Side-chain substitutions at the interface of a nanobody with a DUF3106 protein

The target is a DUF3106 domain-containing protein from Myxococcota: MNGLMEATRQRLEHWETRLQRALTRSSPAAQARIQRELMELWDRKHALPELSEEQLRTLHTHLQREPSEWLRTPMASAA

The starting binder is a nanobody (VHH), numbered sequentially rather than by an antibody scheme: QVQLQESGGGLVQPGGSLRLSCAASGTIFSLNIMGWYRQAPGKERELVASILSSGNPAYAESVEGRFTISRDNVKNTLYLQMNSLKPEDTAMYYCRDIYDASWGQGTQVTVSS

The two are predicted to dock like this:
Amino acid sequence: MNGLMEATRQRLEHWETRLQRALTRSSPAAQARIQRELMELWDRKHALPELSEEQLRTLHTHLQREPSEWLRTPMASAA
Amino acid sequence: QVQLQESGGGLVQPGGSLRLSCAASGTIFSLNIMGWYRQAPGKERELVASILSSGNPAYAESVEGRFTISRDNVKNTLYLQMNSLKPEDTAMYYCRDIYDASWGQGTQVTVSS
């Protein structure tokens, strides 16, 4: 068990809960952006066991800020 | 594919209660976020309650304290308990995974004095 992985997972769940509340209180116009951010967080949470230590440290550092501040540069190509 | 069917709507007086159900058929529920939406005539569809796969709920400000979302993973069923109903809660109610693009037929809730 990796302590950094658990700390990172807990931080992801923290933001997931906050974004869930923001989504549910937002106007329909804002919902699409928040849904995309939630999907990104959900994907990262489920990929945690596959991340290298370097990738975990980077993600953990990002999670100290609001997801909107660091999710704007997606790395994956759209199919 | 998951097919969702809303039920439990009806006509009720202000202050009354209703429980909506959303039954899934086919495969298991989404592993992400499910929600209840509503749409009154001439208004935009709005999300009023959501629930994470963990069971954590969230509510729109207009319904908080009056509505309760819950899920039964054994029955693949999502519920919305609506208490202290008001005329402004009158709408067609829909359930779905928040990422799904399609909508079902919904179930009508009418709160009339």

The site is helical. In the binder's CDR2, S50 and N56 hydrogen-bond to target Q20, and S50 also to T24, while L52 and A58 pack alongside. Binder I33, I98 and Y99 meet target L38, Q35 and M39, respectively. From the framework, L47 rests on target L23 and T24, E44 lies against P28, and E64 forms a salt bridge with R25. Structures and outcomes alike are computed, not measured, with binding predicted from how a model scores the interface.

(1) I33P+Y99D ranks far worse than the starting design, which remains the baseline. Binder I33 in CDR1 and Y99 in CDR3 originally cover target L38 and M39, whereas the variant cannot be placed reliably. Proline may distort the backbone, and aspartate brings charge to a hydrophobic patch, so either could be responsible.

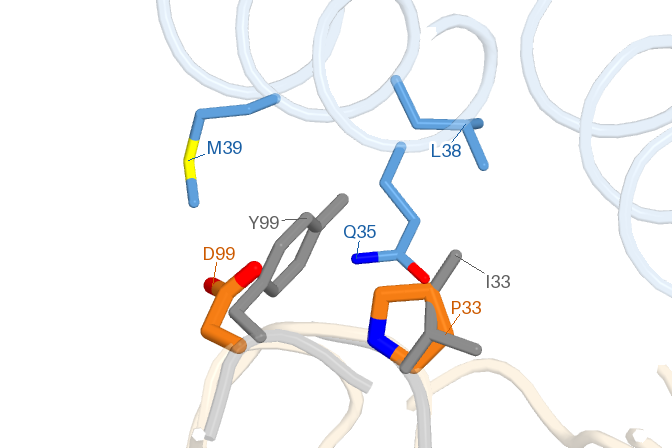
Y99D and I33P laid onto the earlier pose near target Q35, L38 and M39, with old side chains gray, new ones orange and target residues blue. Dashes in these pictures mark polar contacts in a single prediction; the description keeps to bonds found in a majority of the models.

(2) L52H+Y99R is superior by the score and becomes the baseline. Binder L52 lies against target E16 and Q20; histidine instead hydrogen-bonds to E16 and contacts T17. Binder position 99 exchanges target M39 for W42, while I33 gains packing on target Q20 and Y59 a backbone hydrogen bond to R25. A donor plausibly suits glutamate, as arginine suits an aromatic ring, but the contributions are not separated.

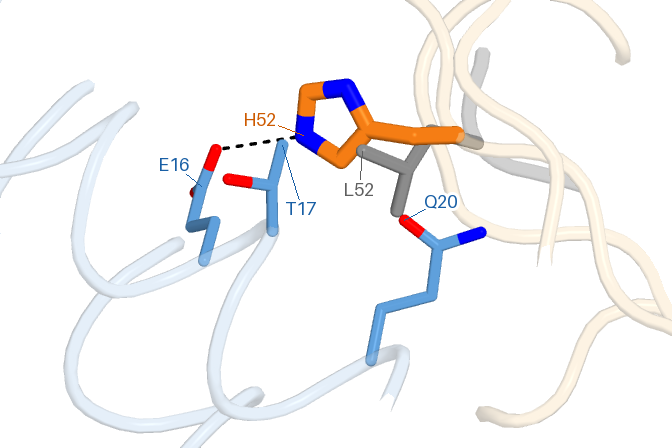
L52H beside target E16, T17 and Q20.

(3) S50L+N56G is predicted to be strongly deleterious and is discarded. In the baseline both binder residues hydrogen-bond to target Q20, with S50 also bonding to T24 and N56 touching T17. Neither replacement has a polar side chain, which may explain why no dependable pose emerges.

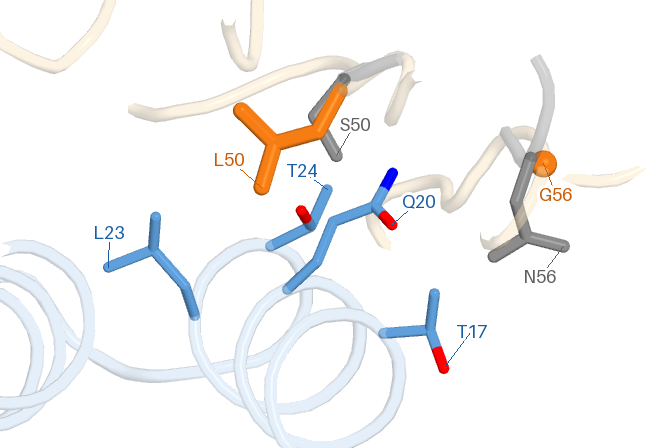
S50L and N56G overlaid on the earlier pose, with target T17, Q20, L23 and T24.

(4) L31G+H52L+N56S+I98A ranks far below the baseline. The substitutions remove the histidine that bonds to target E16, shorten a partner of Q20 and trim the isoleucine lying on L23; binder L31 only grazes target W42 to begin with. The variant's placement is uncertain, and the loss cannot be assigned to one change.

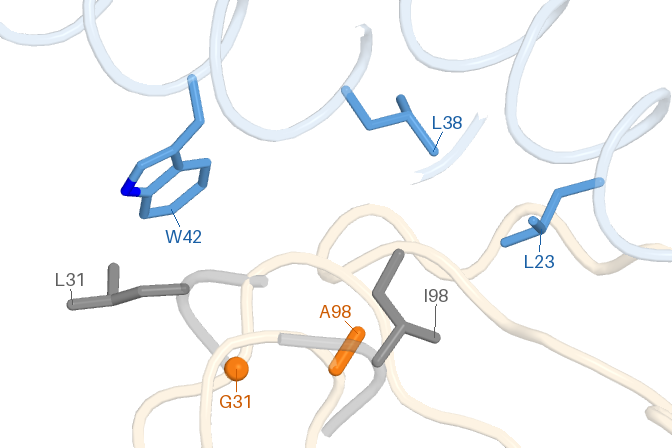
I98A and L31G superposed on the earlier pose, with target L23, L38 and W42.

(5) A58H alone is markedly inferior by the score. Binder A58 sits against target Q20, R21 and T24, and with histidine there the model settles on no convincing arrangement. The ring is probably too large or too polar for this closely packed position.

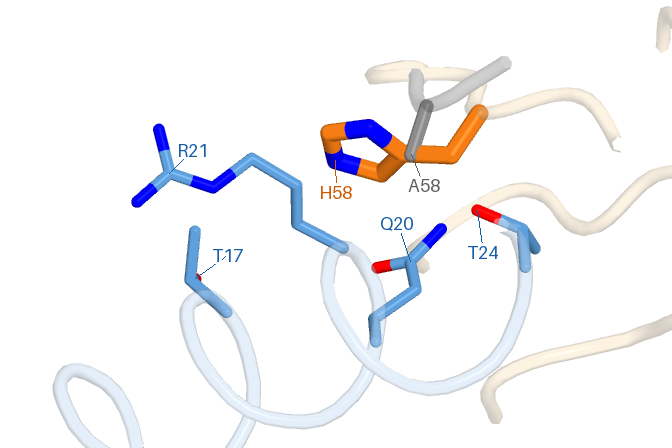
A58H among target T17, Q20, R21 and T24.

(6) L31N+H52L+N56G+I98P ranks much worse and is not retained. The binder adopts a different pose: residue 52 leaves target E16 and T17 for L23, Q31 and Q35, and residue 56 gives up Q20 to brush Q35. Binder P98 meets target M39 and W42 and makes a backbone hydrogen bond to H46, while N31 has no stable partner. These contacts apparently do not compensate for the lost polar network.

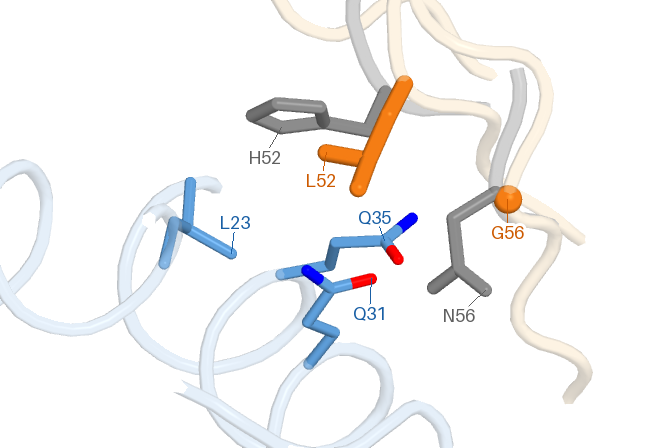
H52L and N56G with target L23, Q31 and Q35, the old binder laid onto the new pose.

(7) For N56Q+I98N the prediction is strongly deleterious, and the pose is unresolved. Glutamine keeps the amide that binder N56 offers target Q20, but on a longer arm, and asparagine puts a polar group where I98 meets target L23. Either altered reach or lost hydrophobic packing could account for the result.

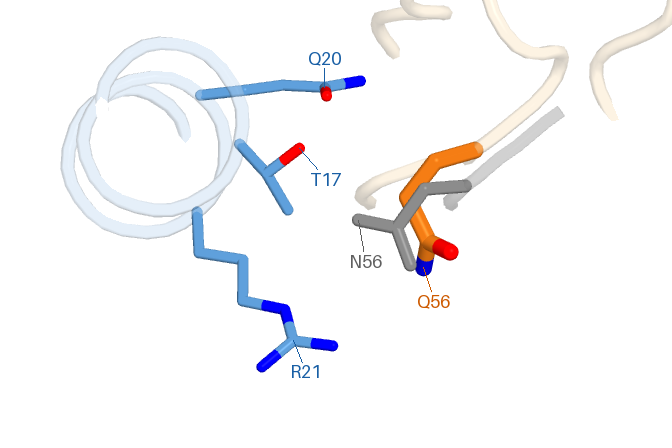
N56Q near target T17, Q20 and R21.

(8) S54Y ranks worse, leaving the round 2 baseline in place. Binder S54 makes only glancing contact with target T17; tyrosine reaches target E13, while binder H52 loses its packing on T17. The bulky ring may disturb the loop, although the contacts alone do not establish the cause.

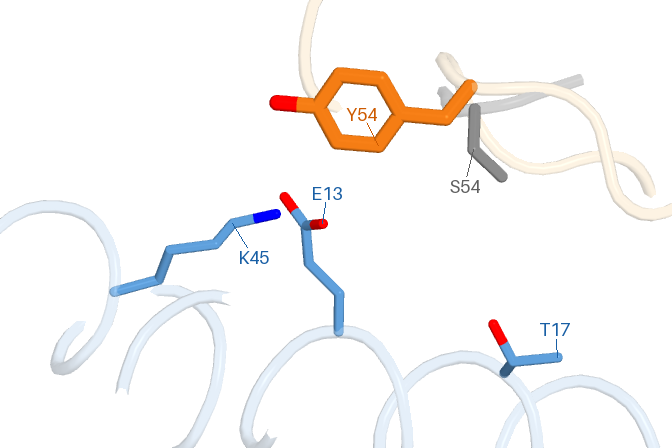
S54Y with target E13, T17 and K45.

(9) S50P+I98V is far inferior to the baseline by the score, and no trustworthy complex results. Proline removes the hydroxyl and backbone NH of binder S50, the partner of target Q20 and T24. Valine is a milder change, but may shorten the reach of binder position 98 toward target L23.

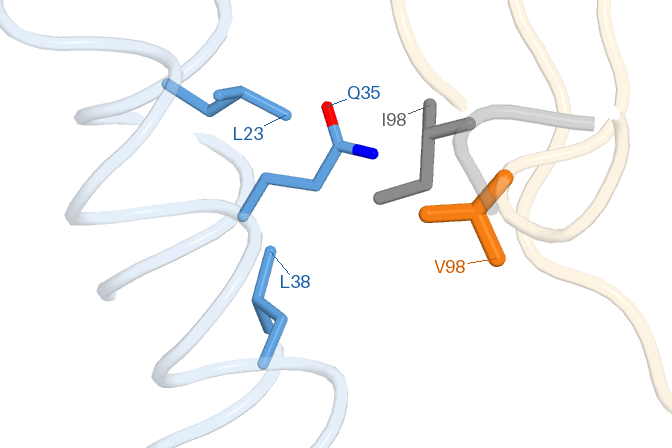
I98V placed on the earlier pose, beside target L23, Q35 and L38.

(10) N32H+S50T+A58V+Y59L is predicted to be beneficial, and all four substitutions enter the baseline. Where binder N32 skims target W42, histidine packs against both L38 and W42. Binder T50 still hydrogen-bonds to target Q20 and T24, losing the backbone bond to Q20 but adding packing on T24. Binder V58 keeps alanine's partners, and L59 keeps the backbone bond to target R25. Elsewhere, binder I98 gains target L38 and H52 loses T17. Fuller packing around the polar core is a plausible reason, though no substitution is isolated.

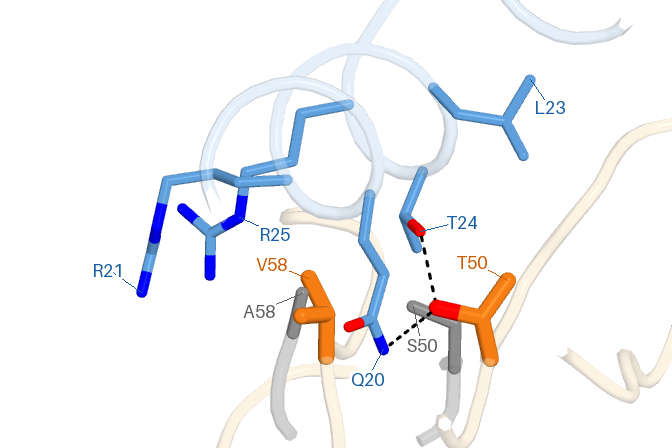
A58V and S50T against target Q20, R21, L23, T24 and R25.

(11) T50I+I51V ranks far worse than this new baseline and yields no reliable pose. Isoleucine branches like threonine but lacks the hydroxyl for bonding to target Q20 and T24. Because binder I51 scarcely meets Q20, position 50 is the likelier cause, although I51V might affect the nanobody's own packing.

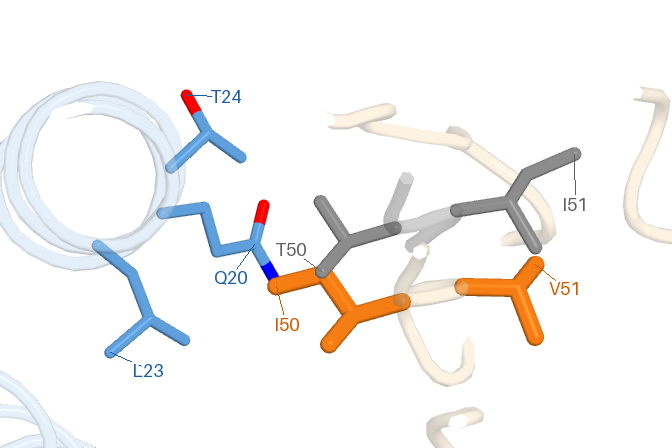
T50I and I51V near target Q20, L23 and T24.

(12) A large deleterious effect is predicted for L31F+H52T+S53K+R99K. In the baseline, binder H52 bonds to target E16 and R99 now lies on M39, while L31 and S53 make little or no contact. Threonine may fall short of E16, and lysine lacks arginine's flat end group, but without a credible pose both explanations are conjecture.

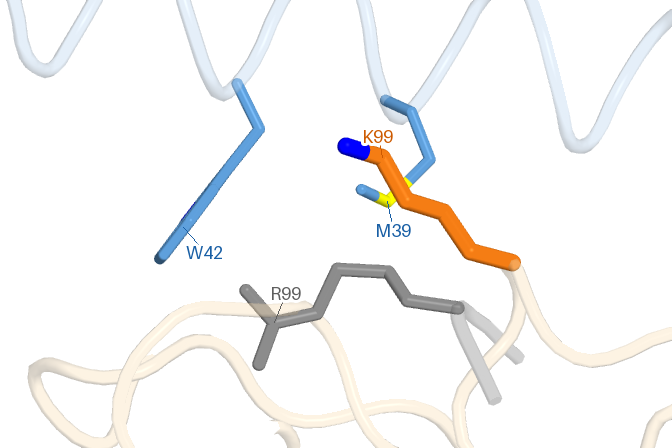
R99K beside target M39 and W42.

(13) H32S+I33P+S53N+I98V is greatly inferior by the score and is set aside. Binder H32, I33 and I98 all converge on target L38 in the baseline, whereas S53 has no lasting contact. The variant cannot be positioned with confidence, perhaps because shrinking or constraining those converging residues uncovers the hydrophobic patch.

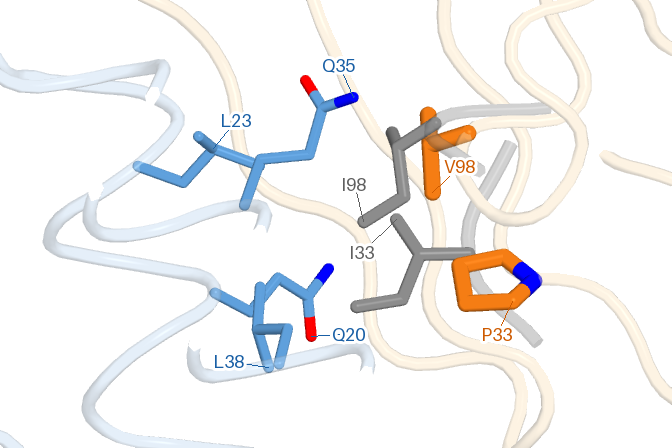
I98V and I33P mapped onto the earlier pose, with target Q20, L23, Q35 and L38.

(14) L31P+N56A is predicted to be neutral, so the baseline stands. Binder P31, like leucine, only brushes target W42, and A56 loses the side-chain bond to target Q20 while keeping the backbone one. Binder H52 regains target T17 as L47 loses T24. The amide at position 56 thus appears dispensable here, which cautions against blaming its loss for the outcomes of rounds 3, 4 and 6.

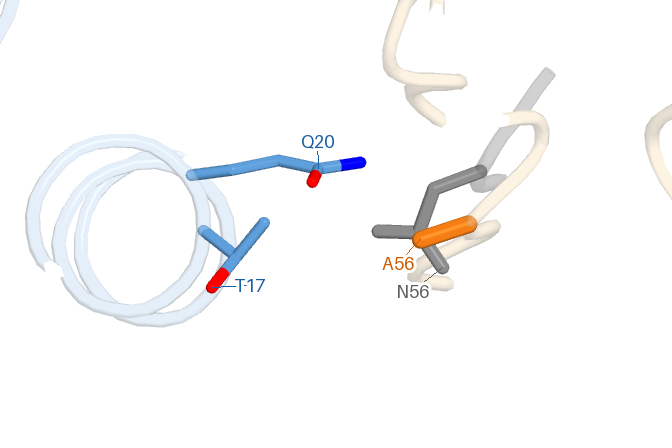
N56A next to target T17 and Q20.

(15) H32W ranks better and is carried forward. Tryptophan preserves histidine's packing on target L38 and W42 and also reaches E16, with which it both packs and hydrogen-bonds. Binder V58 additionally contacts target R25. The larger indole seems suited to spanning the hydrophobic patch while offering its NH to the nearby carboxylate.

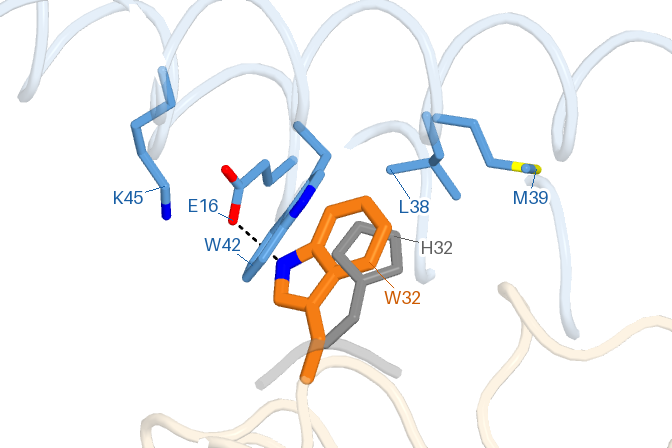
H32W amid target E16, L38, M39, W42 and K45.

(16) L59V ranks about level with the baseline and is not adopted. Both binder residues make the backbone hydrogen bond to target R25, as tyrosine does earlier, suggesting that this contact depends little on the side chain.

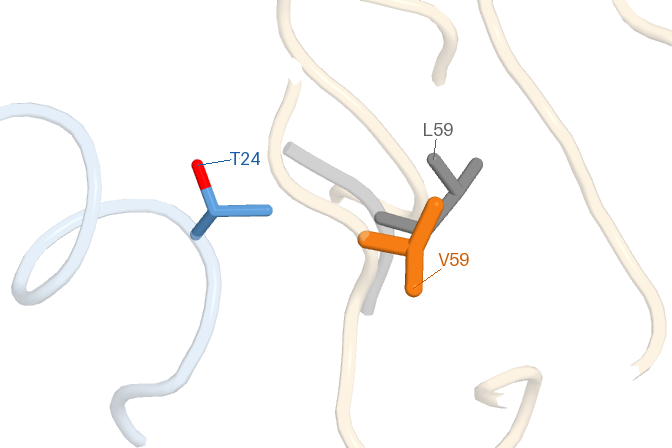
L59V shown with target T24.

The best design is that of round 15, which carries N32W+S50T+L52H+A58V+Y59L+Y99R, ranks far better than the start and has a confidently predicted interface: QVQLQESGGGLVQPGGSLRLSCAASGTIFSLWIMGWYRQAPGKERELVATIHSSGNPVLAESVEGRFTISRDNVKNTLYLQMNSLKPEDTAMYYCRDIRDASWGQGTQVTVSS

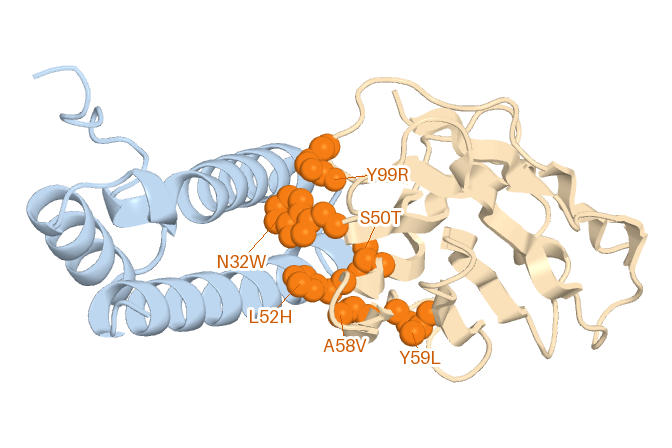
The whole final complex, with the target pale blue, the binder pale orange and side chains that differ from the start as orange spheres.

The predictions favor a binder that satisfies the polar target residues E16, Q20 and T24 while covering hydrophobic L23, L38, M39 and W42. On the polar side, they favor a small hydroxyl-bearing residue at binder position 50, a hydrogen-bond donor such as histidine at 52 and a compact nonpolar residue at 58. Tryptophan at 32 links the two regions and is the only gain traced to a single substitution. Isoleucines at 33 and 98 and arginine at 99 complete the cover, supported by framework L47 and the salt bridge from binder E64 to target R25. Binder positions 31 and 59 appear more permissive, and 56 seems to accept alanine.

The predictions disfavor histidine at 58 and tyrosine at 54, each tested alone. They also weigh against losing the hydroxyl at 50, placing proline at 33 or replacing I98, although that evidence comes only from combined substitutions.